Side-chain swaps in a nanobody against a PTS EIIA type-4 domain-containing protein

The target was a PTS EIIA type-4 domain-containing protein from Lactobacillaceae.

Target sequence: MSKLVLTSHGRFCEELKKSVELIFGEQPEIYTLPLLPEEGEADYIKKFEAIKAETNGEKLIVLADLMGGTPANQISKYVMKGEDIDLYTGMNMPMCISYLNAQMTGQPLNLINDATAGVKLLNDMLPKQ

Starting nanobody, numbered sequentially rather than by an antibody scheme: QVQLVESGGGLVQAGGSLRLSCAASGSDFRLILMGWYRQAPGKQRELVAAINVLGTLVYGDFVKGRFTISRGNAKNTVYLQMNSLSVEDTAVYYCAAVFVTPGKRNVEYWGQGTQVTVSS

The two are predicted to dock like this:
């Protein structure tokens, strides 16, 4: 019952979607919303409004690259107005995969835990010689 | 066309164990998730366990460490090891899989189900 939007400075969100699709196949229900170097806030908002129209008022799960960045700040205005949006920051590949797993299994989202669990200093986990 | 073949159900005493298996067969597909769901009479179907293409495991809350899903050595085969069974585990257990195929995106298939009956 929700749609996923990946948003970022530049095309990071598009490449992140492609990387997820290498593993999970095409995911047409994942939307991307880059903030391009030539774009201002009005251009970004126009693109977001198009996504909202395309998703017909369904709940949006929005993953933004950076807390405090323009994508997160612009979407946060919609959250403050009371729109049905859950906004996450610090987007990474484990976070996207967590969303897909929950949707495929019908389980509740657990994005923050799964995103952070995927971030390790692997040296601490490998056997010592 | 994809087919799911389940086996391993049956009657077992409370406290006992069963091992279910499911094999997916067919051509021209990429499997991205396999798992087990169950449905008791008068209840909604619920997730028991699933494993995705990366080996990530998901369990239903009721499992509480009693069941383990694993991949078999055979291609596209999963097992559900069910320990410490109780009467509340009595249900039809369905194998389910999510595939990506040429010309289609996520496609969900279900097995015919296998009965598990736990007697007290």
């Amino acid at each position: 019952m929700s749609k996923l939007v990946l948003t970022s400075h530049g095309r990071f969100c598009e490449e992140l979607k492609k990387s997820v699709e290498l593993i999970f196949g095409e995911q047409p229900e994942i939307y991307t919303l880059p903030l391009l170097p030539e774009e201002g806030e009005a251009d970004y908002i126009k693109k977001f409004e198009a996504i909202k129209a395309e998703t017909n008022g369904e709940k949006l799960i929005v993953l933004a690259d950076l807390m405090g960045g323009t994508p997160a700040n612009q979407i946060s205005k919609y959250v403050m107005k009371g729109e049905d949006i859950d906004l996450y920051t610090g987007m990474n590949m484990p976070m996207c995969i967590s969303y897909l797993n929950a949707q495929m299994t019908g389980q509740p989202l657990n994005l923050i835990n799964d995103a952070t669990a995927g971030v390790k200093l692997l040296n601490d986990m490998l056997p010592k010689q | 066309q994809v087919q799911l073949v389940e086996s391993g159900g049956g009657l077992v005493q409370a406290g006992g164990s069963l091992r279910l298996s499911c094999a997916a067969s067919g051509s021209d597909f990429r499997l991205i998730l396999m798992g087990w769901y169950r449905q008791a009479p008068g209840k909604q179907r619920e997730l028991v366990a699933a494993i995705n293409v990366l080996g990530t495991l998901v369990y239903g809350d009721f499992v509480k460490g009693r069941f383990t899903i694993s991949r078999g050595n055979a291609k596209n085969t999963v097992y559900l090891q069910m320990n410490s069974l109780s009467v509340e585990d009595t249900a039809v257990y369905y194998c389910a899989a999510v595939f990506v195929t040429p010309g289609k995106r996520n496609v969900e298939y279900w097995g015919q189900g296998t009965q598990v009956t736990v007697s007290s």

All structures and binding changes described here were computed, not measured.

The first round made the swap N106Q in the nanobody's CDR3, where N106 hydrogen-bonded to target Q27. The predicted consequence for complex formation was a gain. Q106 bonded instead to the backbone of target F24, perhaps because glutamine reaches one carbon farther. Binder K104 also gained a backbone hydrogen bond with target E26, and several packing contacts shifted. This variant became the parent sequence, the basis for further swaps.

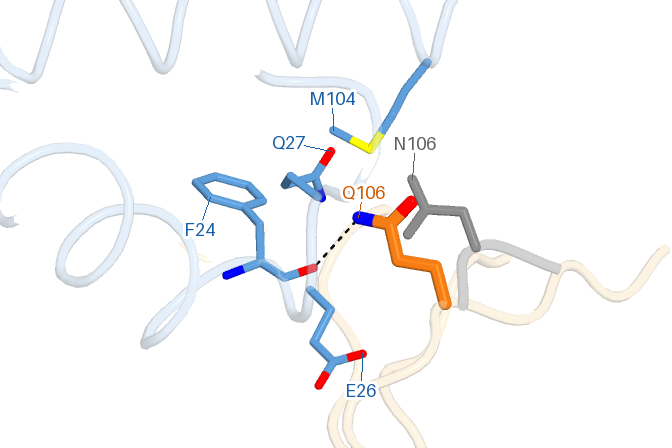
N106Q, with the old side chain gray, the new one orange, and target F24, E26, Q27 and M104 blue. The close-ups each come from a single predicted structure, whose polar contacts are dashed; only those that persist from model to model count as bonds in the text.

In I32T/Q106Y, the CDR1 isoleucine resting against target F24 was replaced along with the glutamine bonded to that residue's backbone. Introducing the pair brought a steep decline in predicted binding. No reliable bound arrangement emerged, so neither swap could be blamed individually.

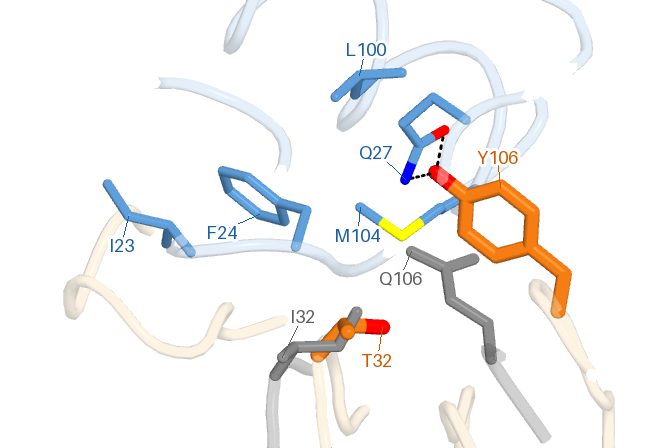
I32T/Q106Y with target I23, F24, Q27, L100 and M104.

A50H/G103N enlarged two small residues: A50 in CDR2 grazed target T105, and G103 in CDR3 grazed target E26. Modelling suggested much poorer binding and could not place the nanobody with confidence. Crowding at position 50 or lost flexibility at 103 may have been responsible.

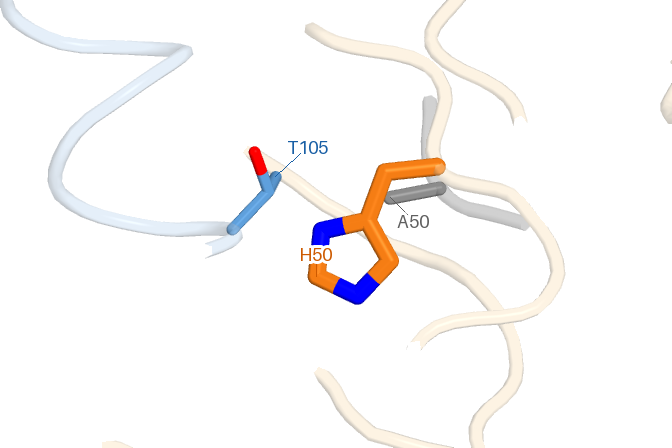
A50H with target T105.

V100Y changed a CDR3 valine lying against target F24 and G25. The computed effect on complex formation was a loss. Y100 kept those contacts, added target I23 and hydrogen-bonded to the backbone of target L22. However, binder R30 lost its bonds to the L22 and I23 backbone, and binder V53 left F24. The tyrosine probably displaced more useful interactions than it supplied.

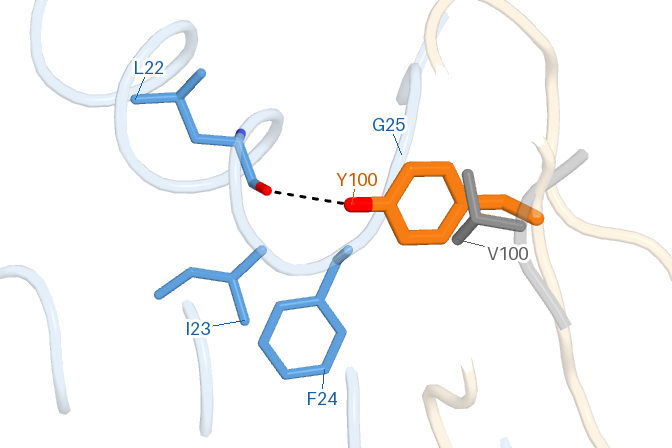
V100Y with target L22, I23, F24 and G25.

The next round combined I32V/T56W. Binder I32 lay against target F24, while T56 in CDR2 only brushed target N101. Together the swaps brought a large improvement in predicted binding, and both entered the parent sequence. V32 still touched F24, and W56 spread across target P94, I97, S98 and D114. The broad indole ring covering this helical surface was the likelier contributor, although this round did not separate the two swaps.

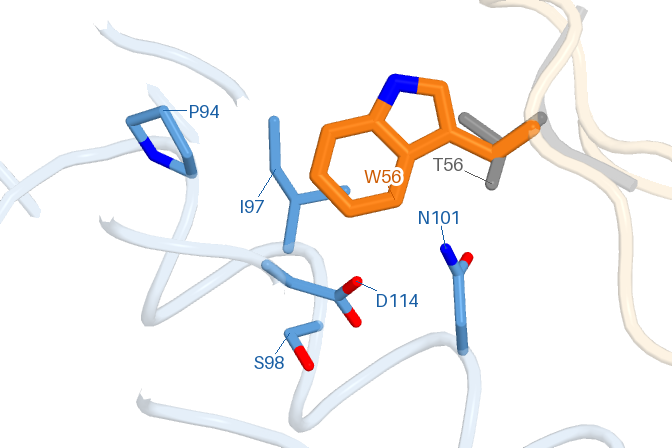
T56W with target P94, I97, S98, N101 and D114.

R105K exchanged one positive CDR3 residue for another, where the arginine scarcely reached target E26. Modelling suggested essentially unchanged binding, and R105 stayed. K105 formed a salt bridge with E26, but such pairs often yield little when water competes for the charges, which may have applied here.

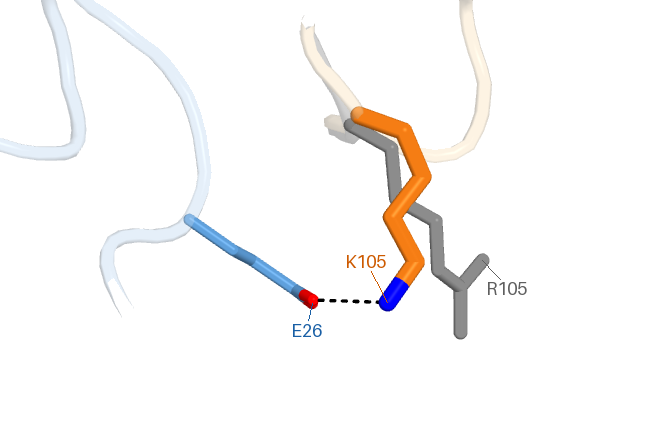
R105K with target E26.

W56I replaced the tryptophan covering target P94, I97, S98 and D114. The predicted result for complex formation was a loss, so W56 was retained. I56 made only glancing contact with target I97 and N101. Hydrophobic character alone was apparently insufficient without the reach and area of the ring.

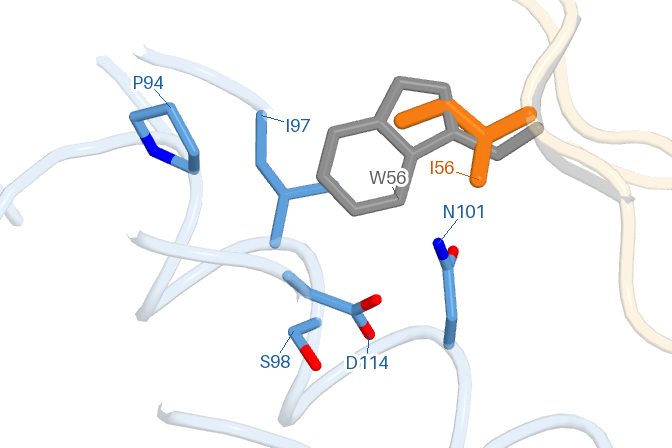
W56I with target P94, I97, S98, N101 and D114.

V98I added one carbon to a CDR3 valine resting on target M104. Introducing it produced no appreciable shift in predicted binding, and it was set aside. I98 touched the same methionine, so the extra carbon seemed to find nothing new to cover.

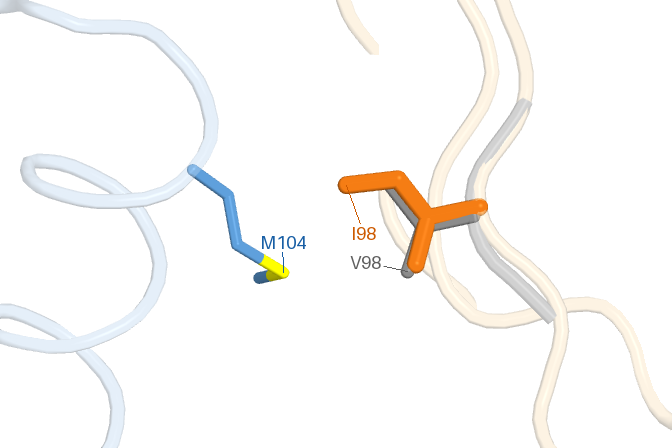
V98I with target M104.

V32P/L33Y altered neighbours in CDR1, where V32 contacted target F24 and L33 contacted target M104 and T105. The calculation pointed to far poorer binding and gave no dependable complex. Proline might have distorted the loop, or tyrosine might have fitted badly.

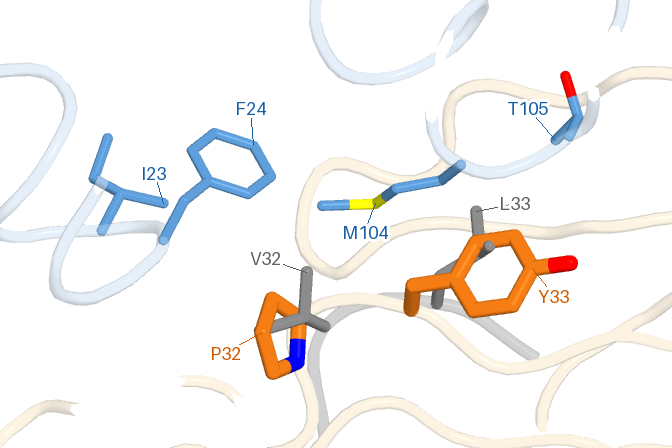
V32P/L33Y with target I23, F24, M104 and T105.

L33I/V98E changed two binder residues that shared target M104, with L33 also reaching target T105. The predicted consequence was a large loss in complex formation. Both replacements still met M104, but I33 no longer reached T105. Binder V100 and Q106 lost their contacts with target F24, and Q106 bonded to target Q27 instead. Placing a charge against methionine was plausibly costly, though isoleucine's different branching may also have mattered.

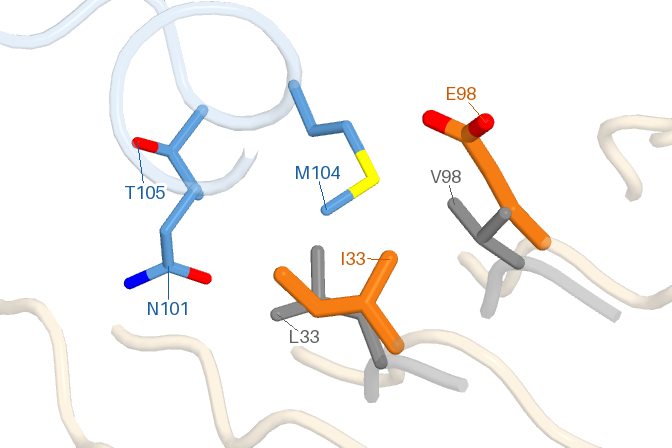
L33I/V98E with target N101, M104 and T105.

R30M/N52H replaced two hydrogen-bonding residues: R30 in CDR1 engaged the backbone of target L22 and I23, and N52 in CDR2 engaged target N101. With these swaps came a sharp decline in predicted binding, and no trustworthy structure to inspect. Methionine cannot reproduce arginine's side-chain hydrogen bonds, and histidine is bulkier than asparagine, so either could have contributed.

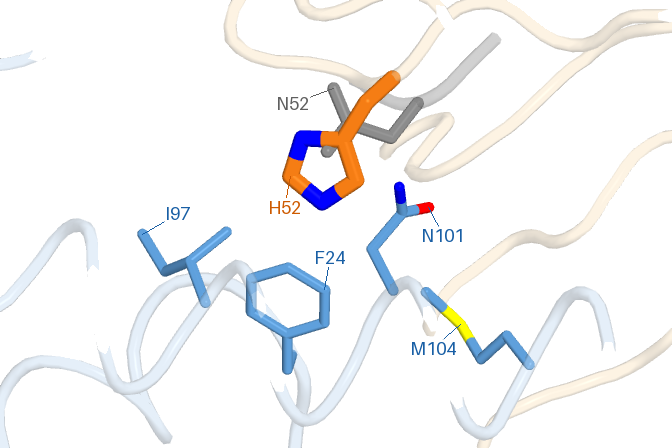
N52H with target F24, I97, N101 and M104.

V58T put a hydroxyl in place of a methyl group on a CDR2 residue touching target Q107. Modelling suggested better binding, and the swap joined the parent sequence. T58 kept that contact, added target T105 and hydrogen-bonded to target N101. Threonine probably suited the site because it preserved valine's shape while offering a partner to a polar neighbour.

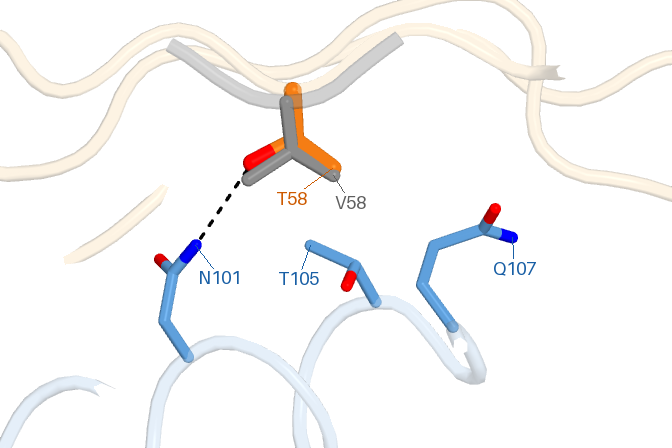
V58T with target N101, T105 and Q107.

L33F placed an aromatic ring where leucine lay against target M104 and T105. It made no real difference to predicted complex formation, and L33 stayed. F33 met the same two residues, suggesting that a ring was tolerated here without being rewarded.

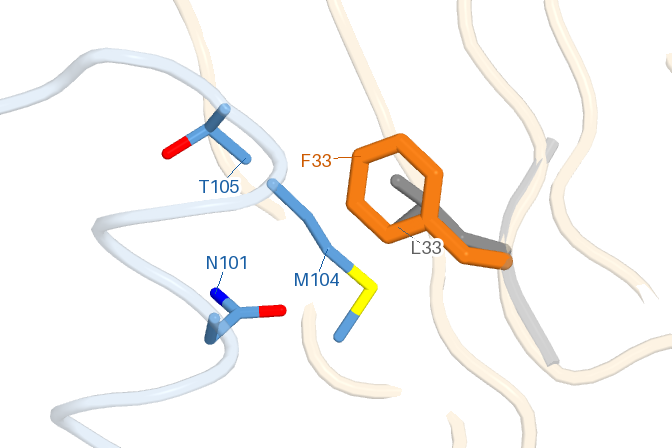
L33F with target N101, M104 and T105.

V100L lengthened the side chain beside target F24 and G25. Introducing it left predicted binding about level, so V100 remained. L100 held both contacts, although binder R30 lost its bond to target I23 and binder K104 packed less against target E26. Leucine was apparently easier to accommodate than tyrosine had been.

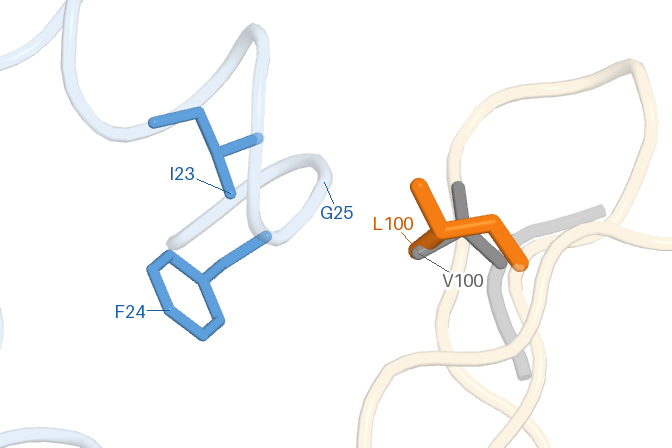
V100L with target I23, F24 and G25.

Y59F removed the hydroxyl from a CDR2 tyrosine that only skimmed target Q107. The model indicated much the same binding, and the swap was not kept. F59 was equally peripheral, consistent with a position contributing little to the interface.

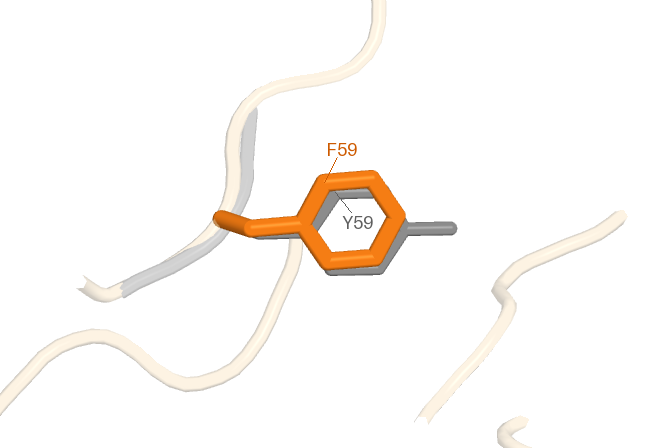
Y59F, with no target residue near enough to draw.

V32P on its own replaced the valine against target F24. The computed outcome was a loss in complex formation. P32 touched target F24 and M104, and binder Q106 gained packing against F24, but binder R30 lost its bond to target I23. The contacts did not clearly explain the result, though proline may have constrained CDR1 unfavourably. The loss was milder than with V32P/L33Y on the earlier parent sequence, hinting that tyrosine had added a penalty.

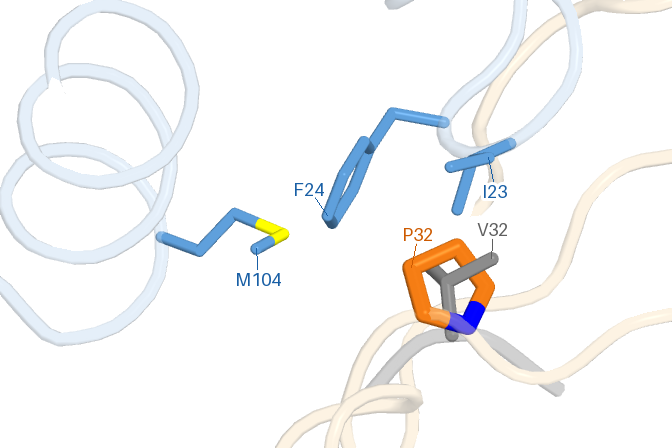
V32P with target I23, F24 and M104.

The best design overall carried I32V/T56W/V58T/N106Q. Its interface was modelled with confidence, and it was predicted to bind far better than the starting nanobody.

Final sequence: QVQLVESGGGLVQAGGSLRLSCAASGSDFRLVLMGWYRQAPGKQRELVAAINVLGWLTYGDFVKGRFTISRGNAKNTVYLQMNSLSVEDTAVYYCAAVFVTPGKRQVEYWGQGTQVTVSS

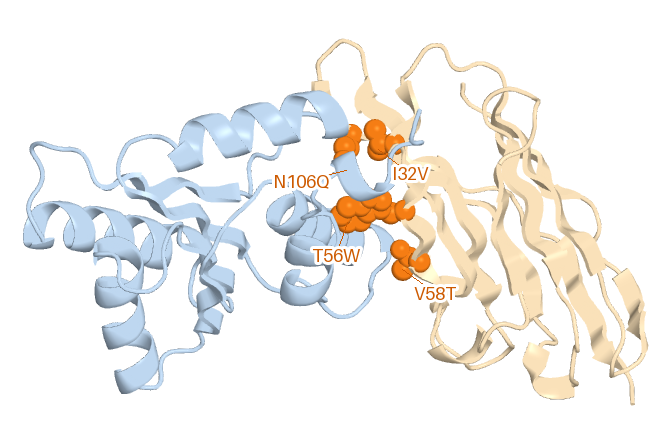
The whole final complex, with the target pale blue, the binder pale orange, and side chains that differ from the start as orange spheres.

Against this target, the predictions favoured a broad aromatic side chain at binder position 56, covering target P94, I97, S98 and D114, and a small hydrogen-bonding one at 58, joining binder N52 at target N101. Around target L22 to G25, they favoured long polar side chains that reach the backbone, as binder R30 and Q106 did, beside modest nonpolar ones at 32 and 100. Target M104 was well served by hydrophobic partners, either leucine or phenylalanine at binder position 33 and valine or isoleucine at 98. Conservative swaps at binder positions 59 and 105 offered no predicted advantage.

The predictions argued against proline at binder position 32, tyrosine at 100 and shrinking W56 to isoleucine. I32T/Q106Y, A50H/G103N, V32P/L33Y, L33I/V98E and R30M/N52H were strongly disfavoured as pairs. Added contact tended to help in the models when the existing hydrogen bonds to the target's backbone survived.